Student: A tryptophan stands out on one helix of our target, a bacterial CoA-binding protein, and a 66-residue minibinder lies against it.

The target sequence is MRTIAVVGLSDRPDRESHIVAAYLQRHGYRIVPVNPAVREVLGERSYPDLAAIPPEVAIDVVDVFRKPEFIPAVVDDAIARGARAVWMQLGLAHNAAAEKARAAGLAVVMDRCIKVEHARWAAAHPHGQP

The starting binder is RPPFPADAGITVEKEVPQRDPNGDPAVPDYVTLYLRDERGHRLSVEAAPDRAASAYLLIRDLLAPR

How do substitutions in the binder fare?

Tutor: All the structures and binding changes here come from computation, not measurement. We compare each design with the template, the best design so far.

Student: What about glutamate in place of Arg51, in a loop, with phenylalanine in place of Leu58, on the helix?

Tutor: Much weaker binding is predicted, with no reliable pose. In the template, Arg51 rests on the target's Gly105 and Leu58 on its Arg84. Reversed charge or added bulk could be responsible.

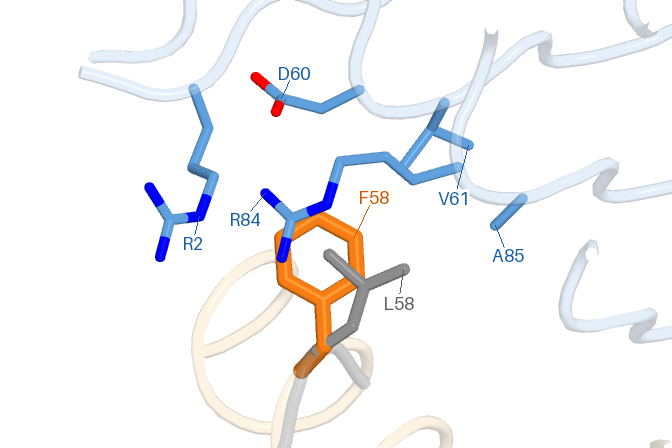
Phenylalanine in place of Leu58, overlaid on the template's pose near target Arg84 and Ala85, with the old side chain gray, the new orange and target residues blue. Each close-up shows one of several predicted models, with close polar atoms joined by dashes; the description keeps to bonds found in a majority of the models.

Student: And serine in place of Asp37, on the second strand, with arginine in place of Glu38?

Tutor: The pair is predicted to stabilize the complex and becomes the template. Position 37 trades the target's Ala124 for its Trp121, while the binder's Arg39 takes up Ala124. Arg38 hydrogen bonds to the target's Gln129, where glutamate had no steady partner. Either substitution could account for the gain.

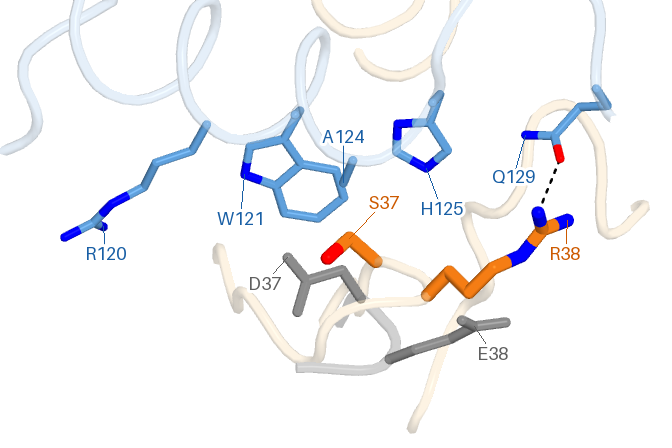
Serine in place of Asp37 and arginine in place of Glu38, near target Trp121, Ala124 and Gln129.

Student: In the loops, how about histidine in place of Pro28 and arginine in place of Asp50?

Tutor: They are predicted to destabilize the complex severely, leaving its arrangement uncertain. Pro28 only grazes the target's Glu99 and Ala103, and Asp50 has no lasting contact, so the interface offers little explanation.

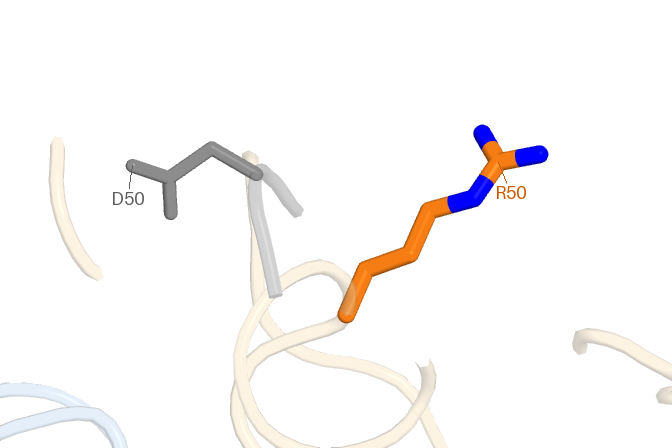
Arginine in place of Asp50, overlaid on the template's pose, with no target residue close enough to draw.

Student: Suppose arginine in place of Asp50 comes with valine in place of Ile10.

Tutor: This design is also predicted to bind far more weakly, without a dependable pose. Ile10, in a loop, lies against the target's Trp121 and His125. Suspicion falls on the shared Arg50, perhaps through an effect on the binder's own shape, but it never appears alone.

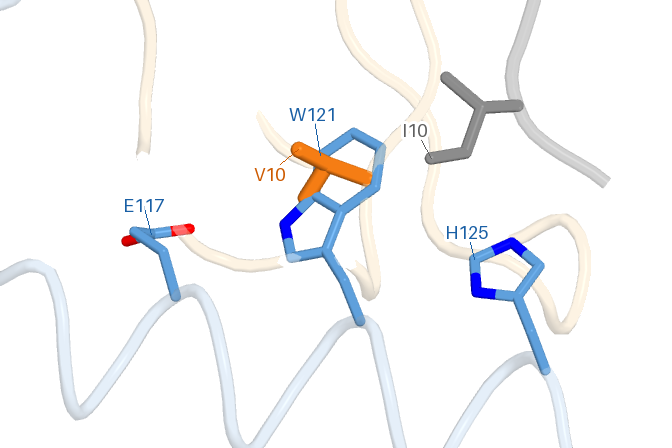
Valine in place of Ile10, overlaid on the template's pose near target Trp121 and His125.

Student: What does glutamate in place of Leu62 do on the helix?

Tutor: It is predicted to destabilize the complex greatly. Leucine nestles among the target's Tyr29, Trp87 and Ile114. Glutamate keeps the backbone hydrogen bond to Tyr29 and forms a salt bridge with the target's Arg2, but abandons that packing and approaches the target's negatively charged Asp60. The binder's Leu63 also loses the target's His118. A salt bridge seems poor payment for vacating a hydrophobic pocket.

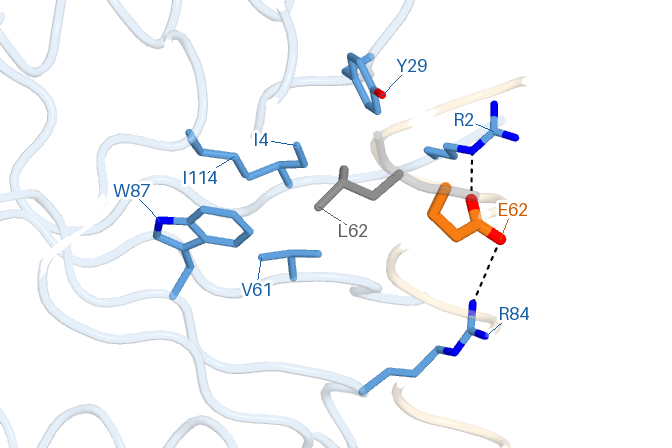
Glutamate in place of Leu62, among target Arg2, Tyr29, Trp87 and Ile114.

Student: And proline in place of Ala48, in a loop, with histidine in place of Arg60, on the helix?

Tutor: Predicted binding is about the same, so the template stays. Alanine brushes the target's Arg102, whereas proline sits against Arg102 and Gly105, and the binder's Pro28 settles onto the target's Ala103. Neither residue at 60 engages the target steadily. The extra packing brings no net benefit.

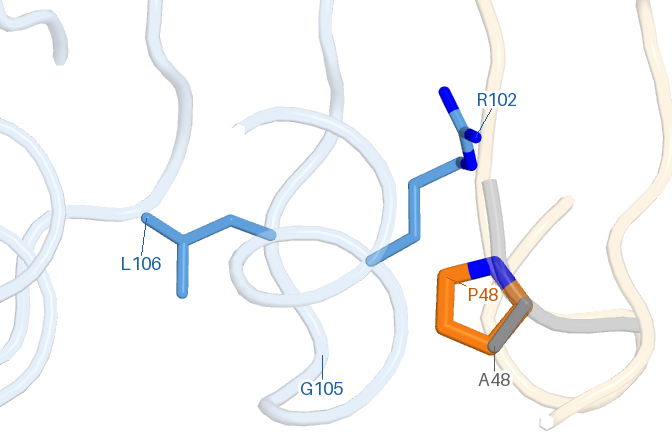
Proline in place of Ala48, beside target Arg102 and Gly105.

Student: What about histidine in place of Pro28 by itself?

Tutor: It leaves predicted stability essentially unchanged and is not kept. Histidine hydrogen bonds to the target's Glu99 and leans on Ala103, which proline only skims. Exposed hydrogen bonds may gain little because water can make them too. This strengthens the case against Arg50 in the earlier pair.

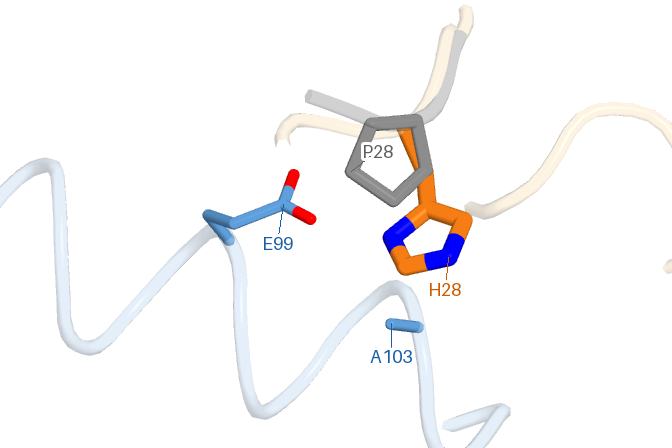
Histidine in place of Pro28, beside target Glu99 and Ala103.

Student: How does valine in place of Ile10 fare with arginine in place of Asn22?

Tutor: This design is predicted to bind more tightly, and it becomes the template. Valine retains the target's Trp121 but gives up His125, while loop position 22 has no steady contact before or after. The contacts do not explain the gain, and neither substitution can take sole credit.

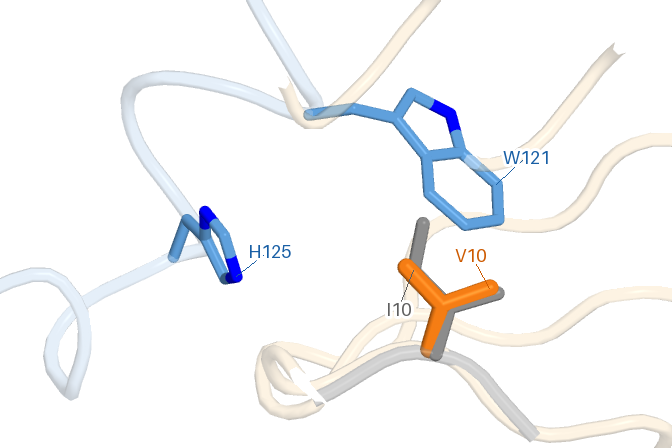
Valine in place of Ile10, near target Trp121 and His125.

Student: Nearby in the loop, what about leucine in place of Ala8?

Tutor: Little change in binding is predicted, and alanine stays. Leu8 adds a backbone hydrogen bond with the target's His125, where alanine had no regular contact, but the binder's Leu43 loses Trp121. Those effects may cancel.

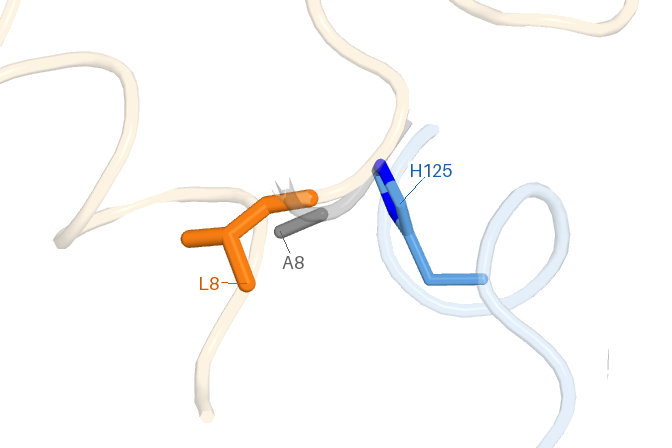
Leucine in place of Ala8, beside target His125.

Student: And serine in place of Ala48 with arginine in place of Leu63, at the helix's end?

Tutor: The prediction is a sharply destabilized complex with no trustworthy pose. Leu63 fits against the target's Trp87, Glu117, His118 and Trp121, while Ala48 hardly reaches Arg102. Putting a charge among those rings is the likelier problem, though the pairing leaves that unproven.

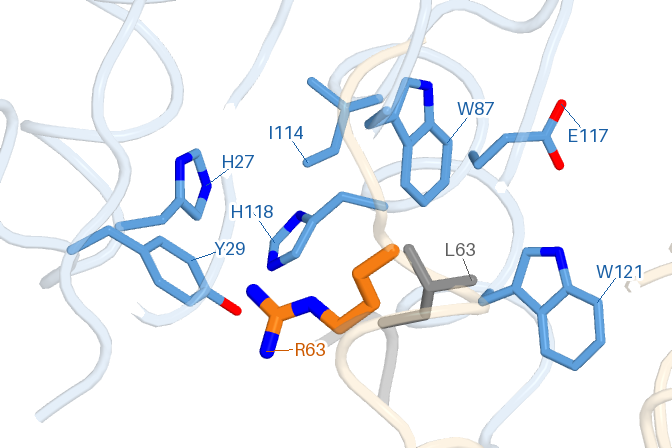
Arginine in place of Leu63, overlaid on the template's pose near target Trp87, Glu117, His118 and Trp121.

Student: What happens with proline in place of Ser54?

Tutor: Binding is predicted to be far weaker, and the pose is unresolved. Serine makes only glancing contact with the target's Arg84, but it belongs to the binder's helix. Proline lacks an amide hydrogen and restricts the backbone, so it may distort the helix carrying Leu62 and Leu63.

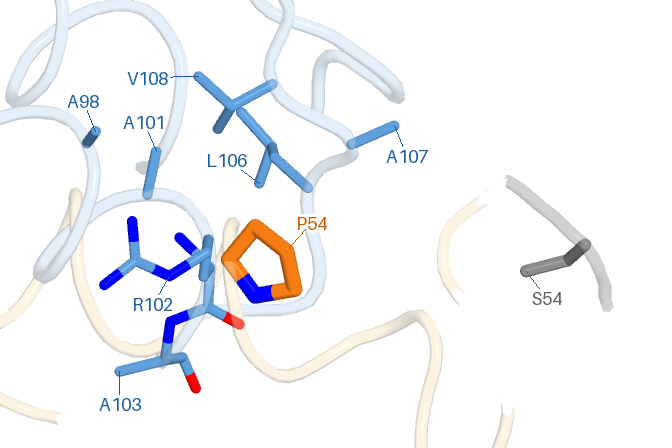
Proline in place of Ser54, overlaid on the template's pose near target Arg102, Ala107 and Val108.

Student: How about glutamate in place of Arg39, in a loop, with methionine in place of Ile59, on the helix?

Tutor: The complex is predicted to be about as stable, so neither is adopted. Position 39 still touches the target's Ala124 despite the reversed charge, and methionine covers its Trp87 as isoleucine does. The binder's Leu43, Ala55 and Leu63 shed some packing, apparently at little net cost.

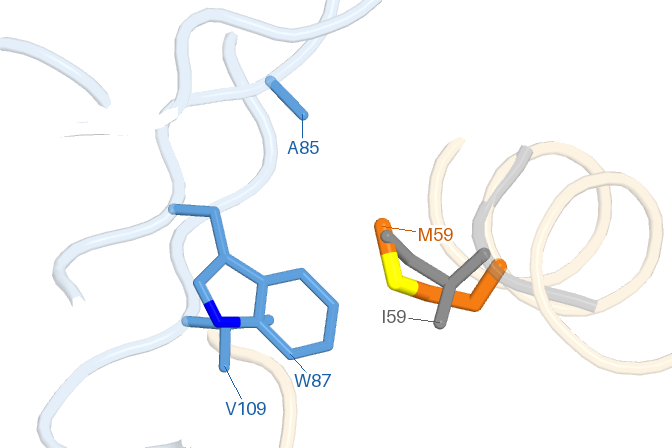
Methionine in place of Ile59, near target Ala85, Trp87 and Val109.

Student: And proline in place of Ala8?

Tutor: That is predicted to stabilize the complex, giving a new template. Neither residue holds a steady contact, yet the binder's Leu63 gains a backbone-to-backbone hydrogen bond with the target's Ala122. Proline may stiffen the loop in a useful shape, an indirect effect that alanine and leucine would not provide.

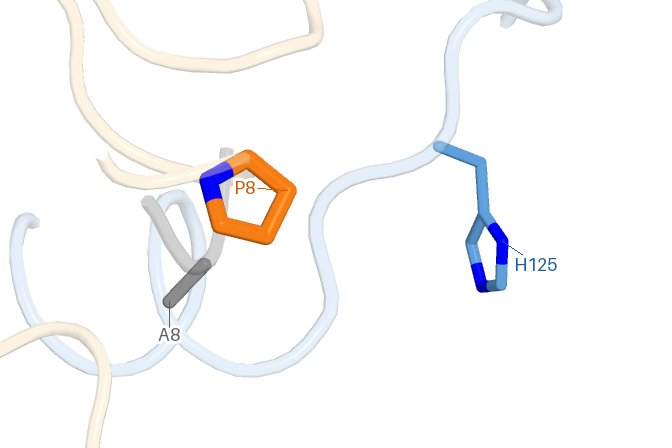
Proline in place of Ala8, near target His125.

Student: What about tyrosine in place of Arg51?

Tutor: This design is predicted to bind much more weakly, with no convincing pose. Arginine lies along the target's Gly105 and hydrogen bonds to its backbone. A rigid ring probably cannot reproduce that flexible reach. The earlier glutamate could not donate such a bond either, although it came with another substitution.

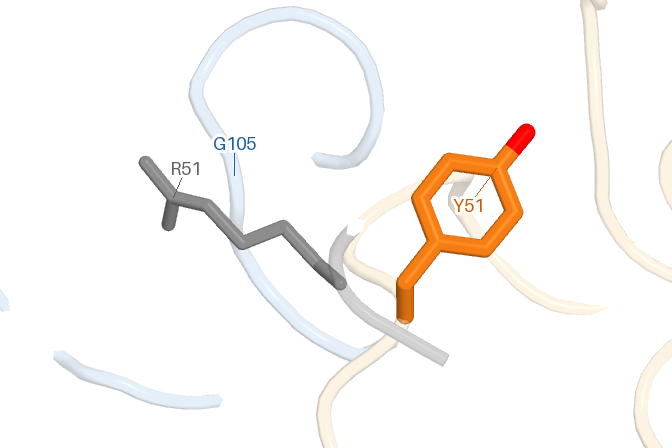
Tyrosine in place of Arg51, overlaid on the template's pose beside target Gly105.

Student: Suppose we put asparagine back in place of Arg22, with threonine in place of Ser37.

Tutor: Together they are predicted to destabilize the complex. Threonine adds the target's Ala124 and His125 to serine's contact with Trp121, but the binder's Leu63 loses its backbone bond to Ala122. Position 22 still has no stable partner. Threonine may nudge the fit, or losing arginine may matter indirectly.

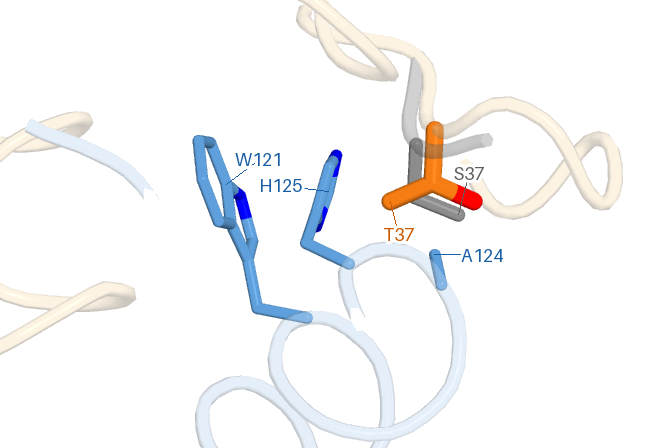
Threonine in place of Ser37, near target Trp121, Ala124 and His125.

Student: And arginine in place of Tyr30, on the second strand, with histidine in place of Ala48?

Tutor: Predicted binding hardly shifts, and the template stands. Arg30 keeps tyrosine's packing against the target's Arg102 but brings like charges together, while His48, like alanine, makes only light contact there. The binder's Asp7 and Arg38 pick up the target's His125 and Pro126, and Leu63 loses Trp87, so gains and losses may balance.

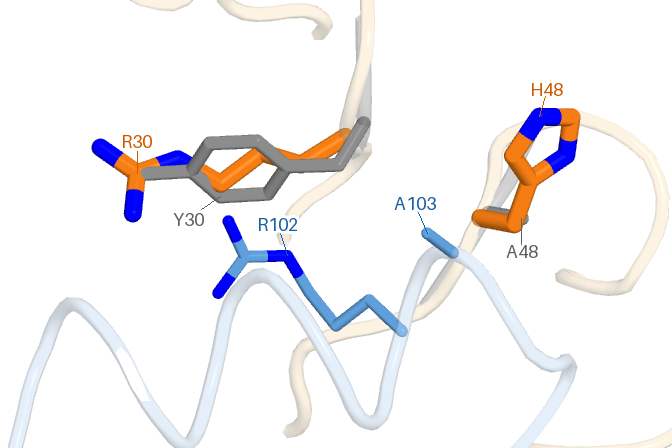
Arginine in place of Tyr30 and histidine in place of Ala48, near target Arg102 and Ala103.

Student: What does alanine in place of Val10 do?

Tutor: It is predicted to weaken binding. Alanine still reaches the target's Trp121, but presumably covers less of the ring than valine or isoleucine. The binder's Pro65 gains contact with the target's Ala122 while Leu63 loses its backbone bond there.

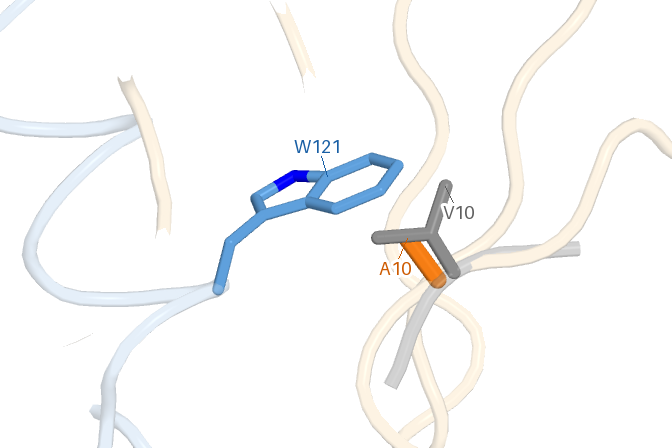
Alanine in place of Val10, beside target Trp121.

Student: And alanine in place of Leu35, on the second strand?

Tutor: A large destabilization is predicted. Leucine presses against the target's Trp121, and alanine falls short. Leu63 again loses its bond to Ala122, and new packing of the binder's Arg38 on the target's Ala124 does not compensate. Hydrophobic cover for this tryptophan appears important.

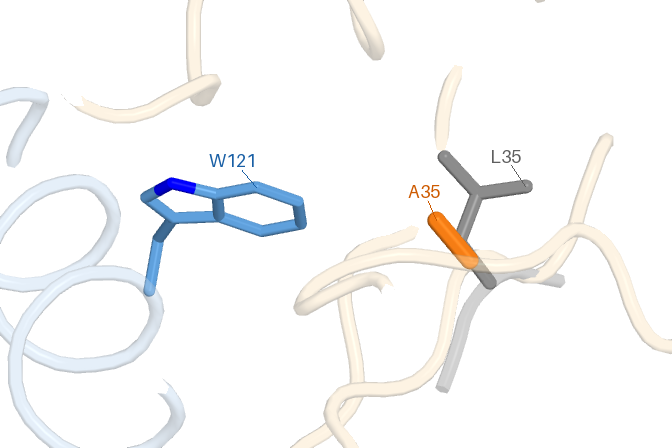
Alanine in place of Leu35, near target Trp121.

Student: Which design comes out best overall?

Tutor: The template carrying Pro8, Val10, Arg22, Ser37 and Arg38. It is predicted to bind much more tightly than the starting binder, with a confidently modelled interface.

Its sequence is RPPFPADPGVTVEKEVPQRDPRGDPAVPDYVTLYLRSRRGHRLSVEAAPDRAASAYLLIRDLLAPR

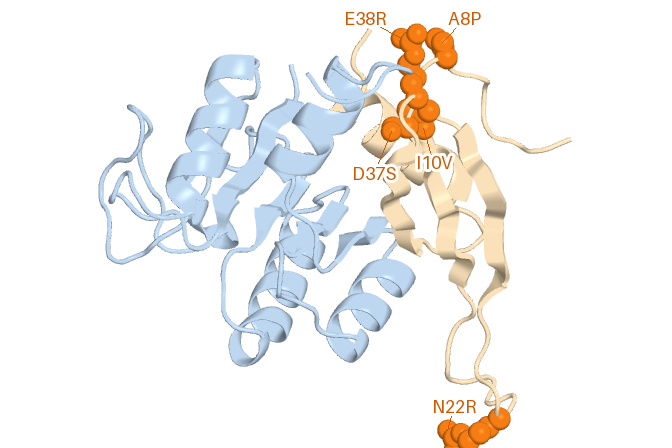
The whole final complex, with the target pale blue, the binder pale orange and side chains that differ from the start as orange spheres.

Student: So what does this target want from a binder?

Tutor: The predictions favor hydrophobic cover for its two tryptophans. The binder's Val10, Leu35, Leu43 and Leu63 surround Trp121, with Ser37 alongside, while Leu43, Ile59, Leu62 and Leu63 meet Trp87. Leu62 also reaches the target's Tyr29 and Ile114.

Among polar contacts, they favor the binder's Arg51 bonding to the target's Gly105. The best design also retains salt bridges from its Glu46 and Asp61 to the target's Arg102 and Arg2, and Glu46 pairs backbones with the target's Val108, though neither position is varied. Away from direct contact, proline suits loop position 8.

The predictions disfavor alanine at binder positions 10 and 35, glutamate at 62, tyrosine at 51 and proline at helical position 54, and probably arginine at 50 or 63. Extra contacts around positions 28 and 48 offer little, so preserving the packing around the tryptophans comes first.